# Designing a nanobody against Psychromonas protein-disulfide isomerase

The target is protein-disulfide isomerase from Psychromonas.

Target sequence: MSSELYFIYDSHCPWSYAATPLVVALTEAFPEMELHAWHCANYDGGNSVGFNTIKAVERESDVTFSQEYVRFADSPKNSIISANLLTWVATKQSDKFLPVLEALQHEHFVNGNSLGKKIDFNELAEDLKLSIPNKVFKEELSKDAMFVQSEISDLQAFMGTAAFPALLLVHNDNAVLLNHAQYIGAPESIVADVQKQLQD

Starting nanobody, numbered sequentially along its chain: QVQLQESGGGLVQPGGSLRLSCAASGTDGDDPVIGWYRQAPGKERELVASIAHDRPTMYAESVEGRFTISRDNVKNTLYLQMNSLKPEDTAMYYCRDLYTGSWGQGTQVTVSS

Computed backbone of the complex, before any changes:
């Protein structure tokens, strides 16, 4: 019997930030469950998050935002390099994926780091001891990150939604689109519900 | 184009069962992605279940373990078996071709004591 969790997210997305504790809780509780975390690269420098979104996430979840981040809520965001980095980590150093994702989110949402340009990653790469290939730092999606976009499109067609973040639990011959919104205020509660589904 | 016709809705007591049918025509695709949606009063339509050729069947978390989607390729008909029905399952149920975006007309399911 096998189980897989698909997580469609953007590391610059406040709702994905609120959903990440759910993924951490599930992977800790179910270490045999395979995680497929796919960065959807929603921010290409043309979009912003907006203050109202940040307020909604603060109200509905346990995550925090710094003044350094909130001050620039209306500034365009660019997650392209983060998408390349997280795709590379997920492929080549998968045991580090969640720590790297959490560190990127902390740098962005708590330390106010834009993470939009190569120089923004220098300290984080040193701290995490990552030997990051130059292809990650191009301001266009890497080939691997582009392939992930096609995988996301196929999964979104299957799920009947392009909304993100998305958590799809696959167990045996069934897939369940988890309602992450009901858990982000109390992340530990997702473990009991998923445990019940895995016993089928 | 794709035409979808739902049937099988009705009034049922809590704990009861219904089987919805979706007769499809004009679906000449090799691998159609077809699903059931529902819309409760005052709420947005939500995907309930979907089926595709080479994939696990997919369910919304709220119906997992109670609802079963299936397909009869000979009749070109999609089914939703709904067991252990609850008042919160009360909604208009729609069948949709997820590839083309086409909707059926809907069939009403009412669960009340």
């Amino acid at each position: 019997m096998s189980s897989e969790l698909y997580f469609i997210y953007d590391s610059h997305c406040p709702w994905s930030y609120a959903a990440t504790p759910l993924v951490v809780a599930l992977t800790e509780a179910f270490p045999e469950m395979e995680l497929h975390a796919w960065h959807c690269a929603n921010y290409d420098g043309g979009n912003s998050v907006g203050f109202n979104t940040i307020k909604a996430v603060e109200r509905e979840s346990d995550v925090t935002f710094s003044q350094e981040y909130v001050r620039f809520a209306d500034s365009p965001k660019n997650s392209i390099i983060s998408a390349n980095l997280l795709t590379w980590v997920a492929t080549k150093q998968s045991d580090k994926f969640l720590p790297v994702l959490e560190a990127l989110q902390h740098e962005h949402f708590v330390n106010g780091n834009s993470l939009g340009k190569k120089i923004d990653f220098n300290e984080l790469a040193e701290d995490l001891k990552l030997s990051i290939p130059n292809k990650v730092f191009k301001e266009e999606l890497s080939k691997d990150a582009m392939f992930v976009q096609s995988e996301i499109s196929d999964l979104q067609a299957f799920m009947g939604t392009a909304a993100f973040p998305a958590l799809l639990l696959v167990h045996n011959d069934n897939a369940v689109l988890l309602n992450h919104a009901q858990y982000i205020g109390a992340p530990e509660s997702i473990v009991a519900d998923v445990q019940k589904q895995l016993q089928d | 184009q794709v035409q979808l016709q739902e049937s099988g809705g009705g009034l049922v007591q809590p704990g009861g069962s219904l089987r919805l049918s979706c007769a499809a025509s004009g679906t000449d695709g090799d691998d159609p992605v077809i699903g059931w949606y529902r819309q409760a009063p005052g709420k947005e339509r939500e995907l309930v279940a979907s089926i595709a050729h080479d994939r696990p069947t997919m369910y919304a978390e709220s119906v997992e373990g109670r609802f079963t989607i299936s397909r009869d390729n000979v009749k070109n008909t999609l089914y939703l078996q709904m067991n252990s029905l609850k008042p919160e399952d009360t909604a208009m149920y729609y069948c949709r071709d997820l590839y083309t975006g086409s909707w059926g007309q809907g069939t009403q399911v009412t669960v009340s004591s």

All structures and binding outcomes here are computational predictions, not measurements.

## The CDR2 loop and its flanking strands

Q: What does Arg55Lys, in the binder's CDR2, do to the starting design?

A: It is expected to leave affinity about the same. Both long, positively charged side chains rest against the target's Phe158, so lysine seems to do the same job. Arg55 stays.

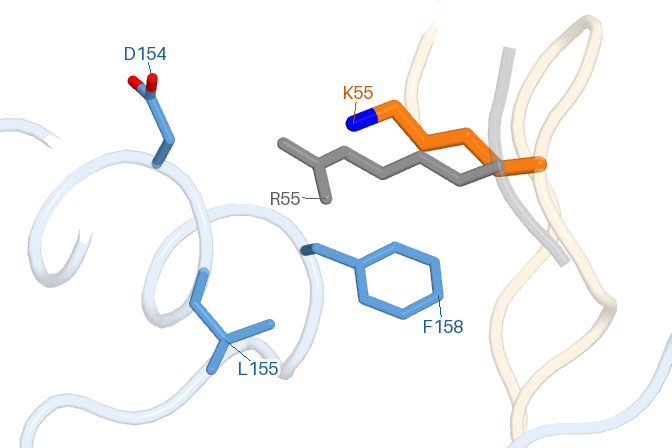
Arg55Lys, with the old side chain in gray, the new one in orange and target residues Asp154, Leu155 and Phe158 in blue. Each close-up shows one of several predicted models, with close polar atoms joined by dashes; only those that persist from model to model count as bonds in the text.

Q: How does Ser50Asp, earlier in CDR2, fare?

A: It is expected to reduce affinity sharply and is dropped. Ser50 hydrogen-bonds to the backbone of the target's Phe158, while the variant cannot be placed reliably. Charged aspartate cannot donate a hydrogen bond as serine does, which may explain the loss.

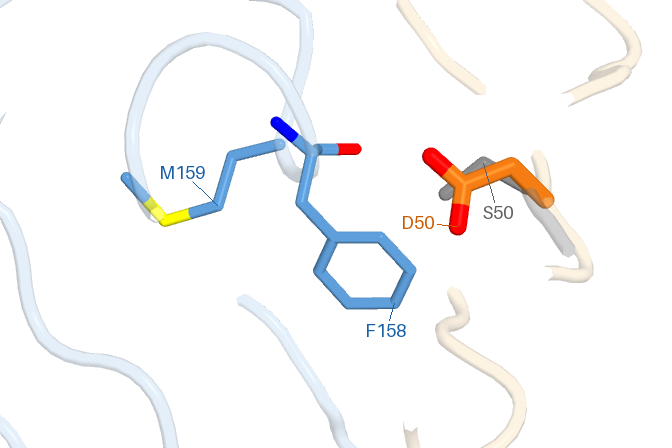
Ser50Asp beside target residues Phe158 and Met159.

Q: What about Thr57Gly, also in CDR2?

A: Reduced affinity is expected, so Thr57 stays. It makes backbone hydrogen bonds with the target's Asp173 and Ala175, plus a hydrogen bond to Asn174. The variant's binding position is uncertain, but glycine's flexibility may loosen this backbone pairing.

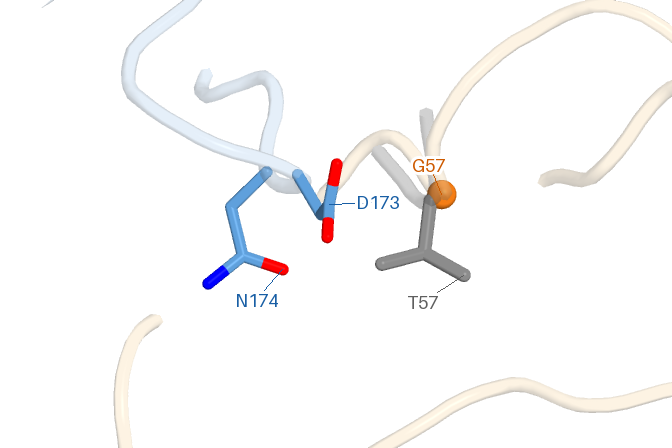
Thr57Gly with target residues Asp173 and Asn174.

Q: What happens with the neighboring replacement Pro56Leu?

A: This is expected to reduce affinity and is set aside. Pro56 nestles against the target's Val170, Asp173 and Asn174, whereas leucine yields no dependable arrangement. Proline's compact ring may help hold the loop in shape.

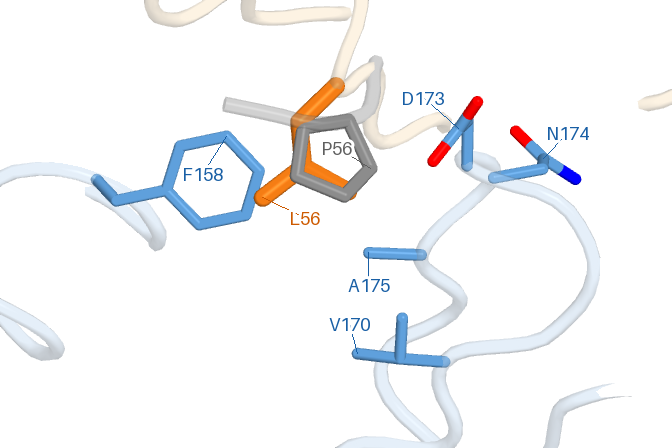
Pro56Leu among target residues Phe158, Val170, Asp173, Asn174 and Ala175.

Q: What does Met58Ile do, further along CDR2?

A: It is expected to enhance affinity, and this variant becomes the best design so far. Methionine touches the target's Phe158, Met159 and Ala175; isoleucine keeps the first two and trades Ala175 for Leu168. Its stiffer, branched side chain may fit this hydrophobic patch better. Elsewhere, the binder's Tyr37 gains contact with target Gly160, while its Pro56 loses contact with Asp173 and its Thr57 loses the bond to Asn174.

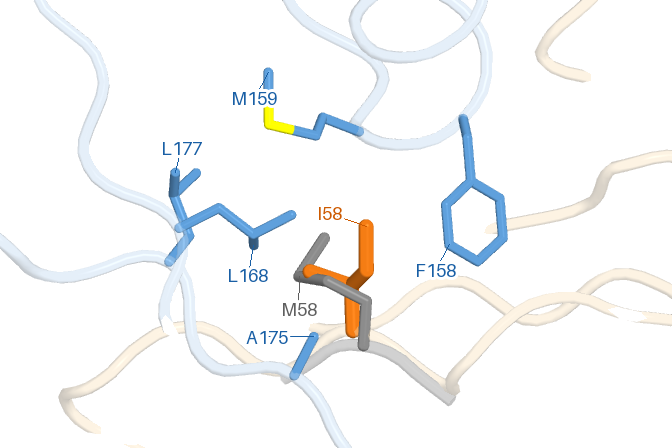
Met58Ile with target residues Phe158, Met159, Leu168, Ala175 and Leu177.

Q: With Ile58 carried forward, how does Pro56Ala fare?

A: A large reduction in affinity is expected, and proline stays. In this design it touches the target's Asn174, while the alanine variant has no trustworthy placement. Being small is apparently not enough here.

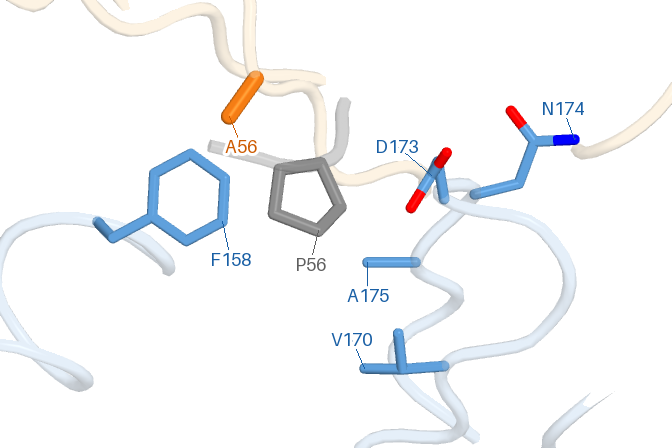
Pro56Ala near target residues Val170, Asp173 and Asn174.

Q: And Pro56Tyr, which puts an aromatic ring at that position?

A: It too is expected to reduce affinity greatly and is discarded. No reliable model shows what replaces proline's contact with target Asn174. Tyrosine offers more surface, but like alanine it gives up proline's backbone constraint, a plausible shared cause.

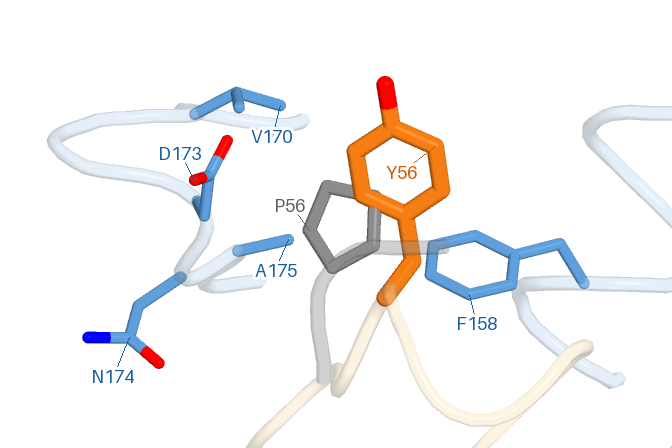
Pro56Tyr near target residues Phe158, Val170 and Asn174.

Q: What follows from Tyr59Lys, at the end of CDR2?

A: Affinity is expected to be much reduced, so Tyr59 stays. Its backbone pairs with those of the target's Ala175 and Leu177, and the variant cannot be positioned with confidence. Lysine could make the same backbone bonds, so these contacts alone do not explain the result.

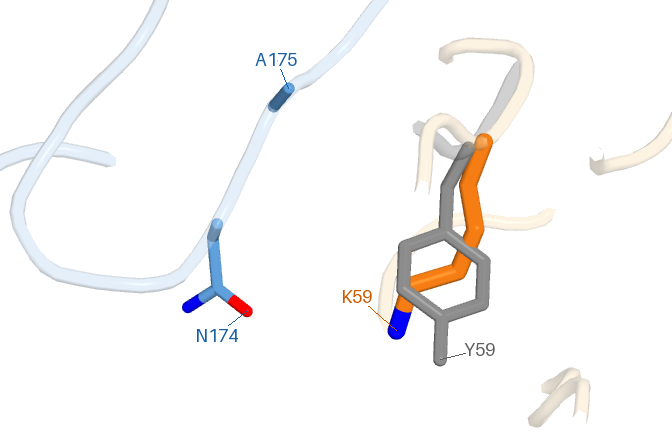
Tyr59Lys alongside target residues Asn174 and Ala175.

Q: How does Ile58Asn compare with the best design so far?

A: It is expected to reduce affinity steeply and is not kept. Ile58 lies against the target's Phe158, Met159 and Leu168. The variant's own contacts are uncertain, but a polar amide would probably shed water here without finding good hydrogen-bond partners.

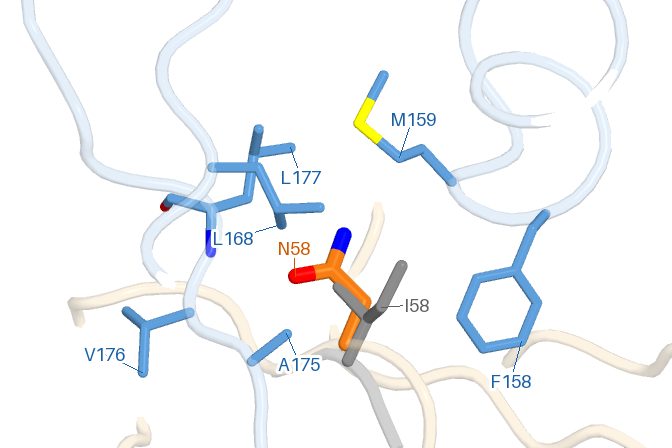
Ile58Asn laid onto the earlier design's pose, with target residues including Phe158, Met159 and Leu168.

## CDR3 and CDR2 around the target helix

Q: What does Tyr99Phe do in the binder's CDR3?

A: Essentially unchanged affinity is expected, and Tyr99 remains. Tyrosine rests on the target's Ala157, which phenylalanine only grazes. The binder's Glu64 also no longer sits near the like-charged target Asp200. These shifts may be minor, or may offset each other.

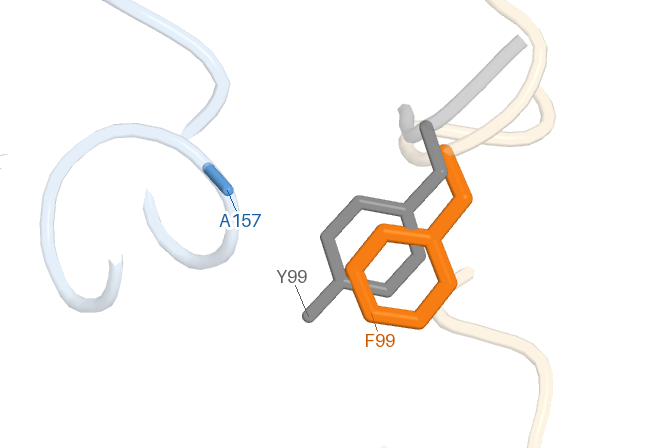
Tyr99Phe next to target residue Ala157.

Q: Back in CDR2, what is the effect of Ile58Thr?

A: The replacement is expected to reduce affinity severely, so Ile58 stays. Its contacts with target Phe158, Met159 and Leu168 give way to an uncertain arrangement. Threonine is branched like isoleucine but smaller and polar, suggesting that branching cannot substitute for hydrophobic bulk.

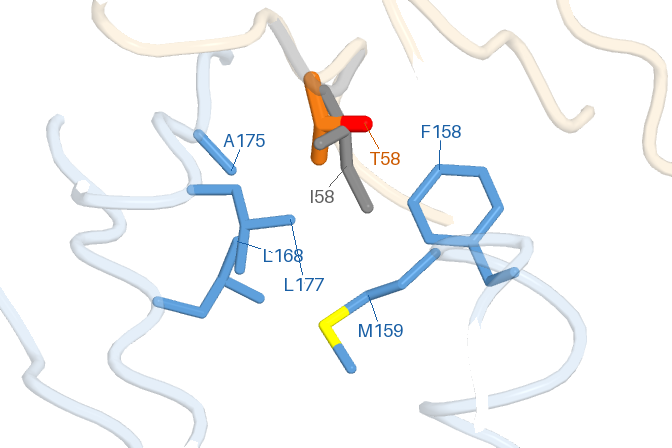
Ile58Thr superimposed on the earlier design's pose, with target residues including Phe158, Met159 and Leu168.

Q: How about Arg55Gly, in the same loop?

A: Greatly reduced affinity is expected, and arginine is retained. It leans on the target's Phe158, while the glycine variant finds no convincing placement. Since lysine is tolerated, the position probably needs a long side chain, a positive charge or a less flexible backbone than glycine's.

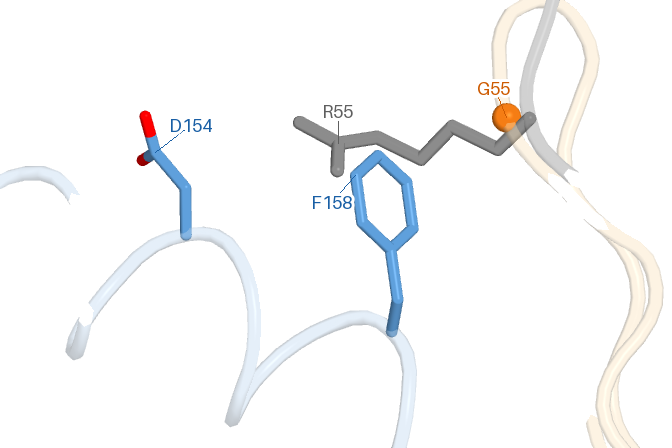
Arg55Gly with target residues Asp154 and Phe158.

Q: What does Pro56Ile bring, one residue along?

A: It is expected to reduce affinity substantially and is left behind. Proline touches target Asn174, but isoleucine's contacts cannot be read reliably. A branched hydrophobic side chain seems no substitute for the ring.

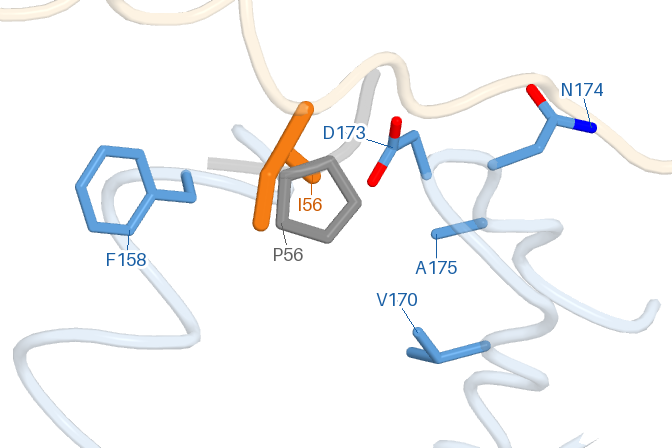
Pro56Ile near target residues Val170, Asp173 and Asn174.

Q: What happens with Leu98Asn, in CDR3?

A: It is expected to enhance affinity greatly, and it joins Ile58 in the best design so far. Leucine touches the target's Gly160, whereas asparagine hydrogen-bonds to the backbone of Ala157 and Phe158. These lie at the end of a helix, where free carbonyl groups plausibly welcome an amide donor. The binder's Tyr37 also moves its hydrogen bond from the backbone of target Gly160 to that of Met159.

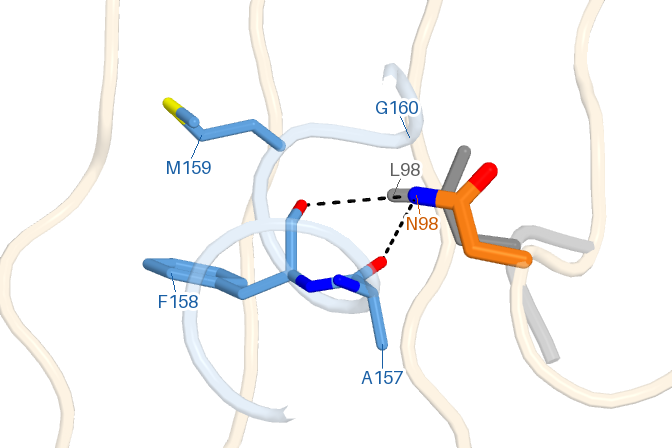
Leu98Asn with target residues Ala157, Phe158, Met159 and Gly160.

## CDR2 between the target's helix and strand

Q: With Ile58 and Asn98 in place, how does Pro56Thr fare?

A: A large reduction in affinity is expected, so proline stays. Here it contacts the target's Val170 and Asn174, while threonine lies against Phe158 instead. The binder's Arg55 loses its own contact with Phe158, and its Thr57 loses the backbone bond to target Asp173. This suggests that the loop rearranges without proline.

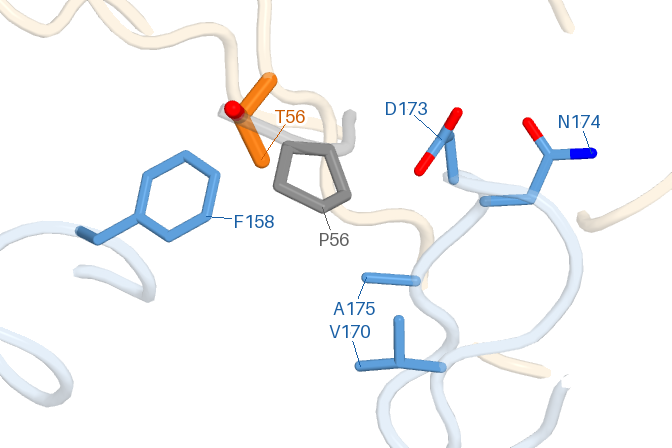
Pro56Thr among target residues Phe158, Val170, Asp173 and Asn174.

Q: What does Tyr59Ile do at the end of CDR2?

A: It is expected to reduce affinity sharply and is dropped. Isoleucine keeps tyrosine's backbone bonds to target Ala175 and Leu177 and adds contact with Val176. However, three binder residues lose target partners: Tyr37 its bond to Met159, Pro56 its contact with Val170, and Thr57 its bond to Asp173. Together with the lysine result, this suggests that tyrosine helps seat the wider interface.

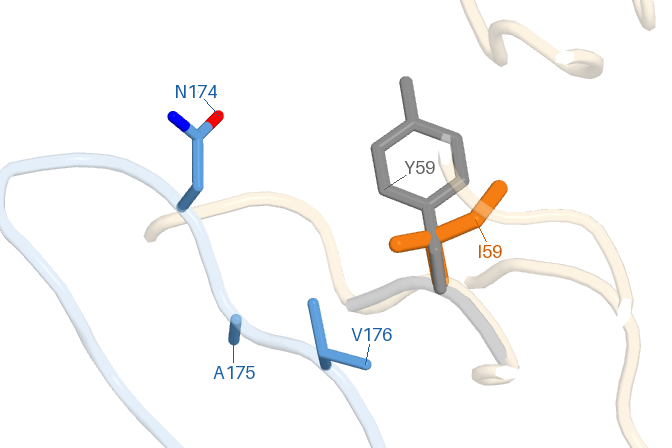
Tyr59Ile alongside target residues Asn174, Ala175 and Val176.

Q: What about Ile51Tyr, near the start of CDR2?

A: Enhanced affinity is expected, and the replacement is kept. Both residues only graze the target's Phe158. Meanwhile, the binder's Tyr37 loses contact with target Gly160, and its Thr57 loses the backbone bond to Asp173. The contacts do not explain this gain.

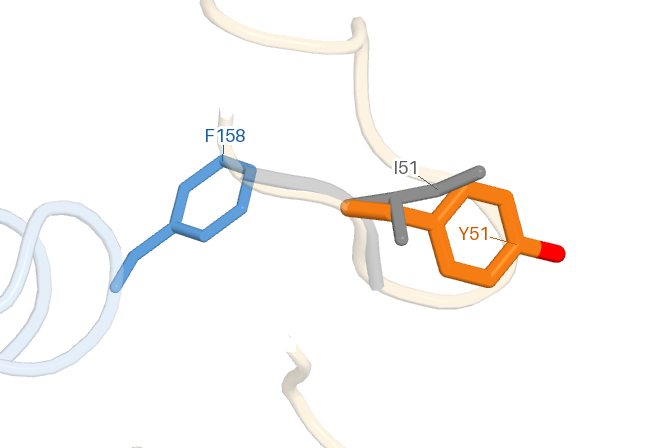
Ile51Tyr near target residue Phe158.

## The interface as a whole

The best design overall is Ile51Tyr+Met58Ile+Leu98Asn. Together these replacements are expected to enhance affinity greatly over the start, and the interface is modelled with confidence.

Final sequence: QVQLQESGGGLVQPGGSLRLSCAASGTDGDDPVIGWYRQAPGKERELVASYAHDRPTIYAESVEGRFTISRDNVKNTLYLQMNSLKPEDTAMYYCRDNYTGSWGQGTQVTVSS

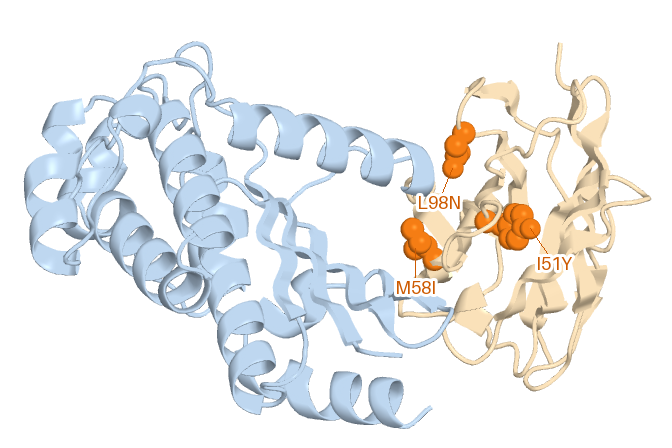
The whole final complex, with the target in pale blue, the binder in pale orange and the side chains from Ile51Tyr+Met58Ile+Leu98Asn as orange spheres.

The predictions favor a binder that surrounds the target's Phe158, here with Val33, Ser50, Ala52, Arg55 and Ile58. Binder position 58 calls for hydrophobic bulk, with isoleucine the best of those tried, reaching target Met159 and Leu168 as well. Position 55 accepts either long, positive side chain, and in the final model its arginine forms a salt bridge with target Asp154.

At the end of the target helix, the models favor neutral hydrogen-bond donors. In the final complex, the binder's Ser50 and Asn98 bond to the backbone of Phe158, and its Tyr37 to that of Met159.

Along the target strand, the binder's Thr57, Tyr59 and Glu61 pair backbone to backbone with Ala175 and Leu177, and Glu61 also bonds to target Asn179 and Tyr183. Proline at binder position 56 and tyrosine at 59 outperform every alternative tried, possibly by supporting this pairing. Tyrosine is also favored at 51, for reasons that remain unclear.

The predictions argue against aspartate at binder position 50, glycine at 55 or 57, small polar residues at 58, and replacing Pro56 or Tyr59.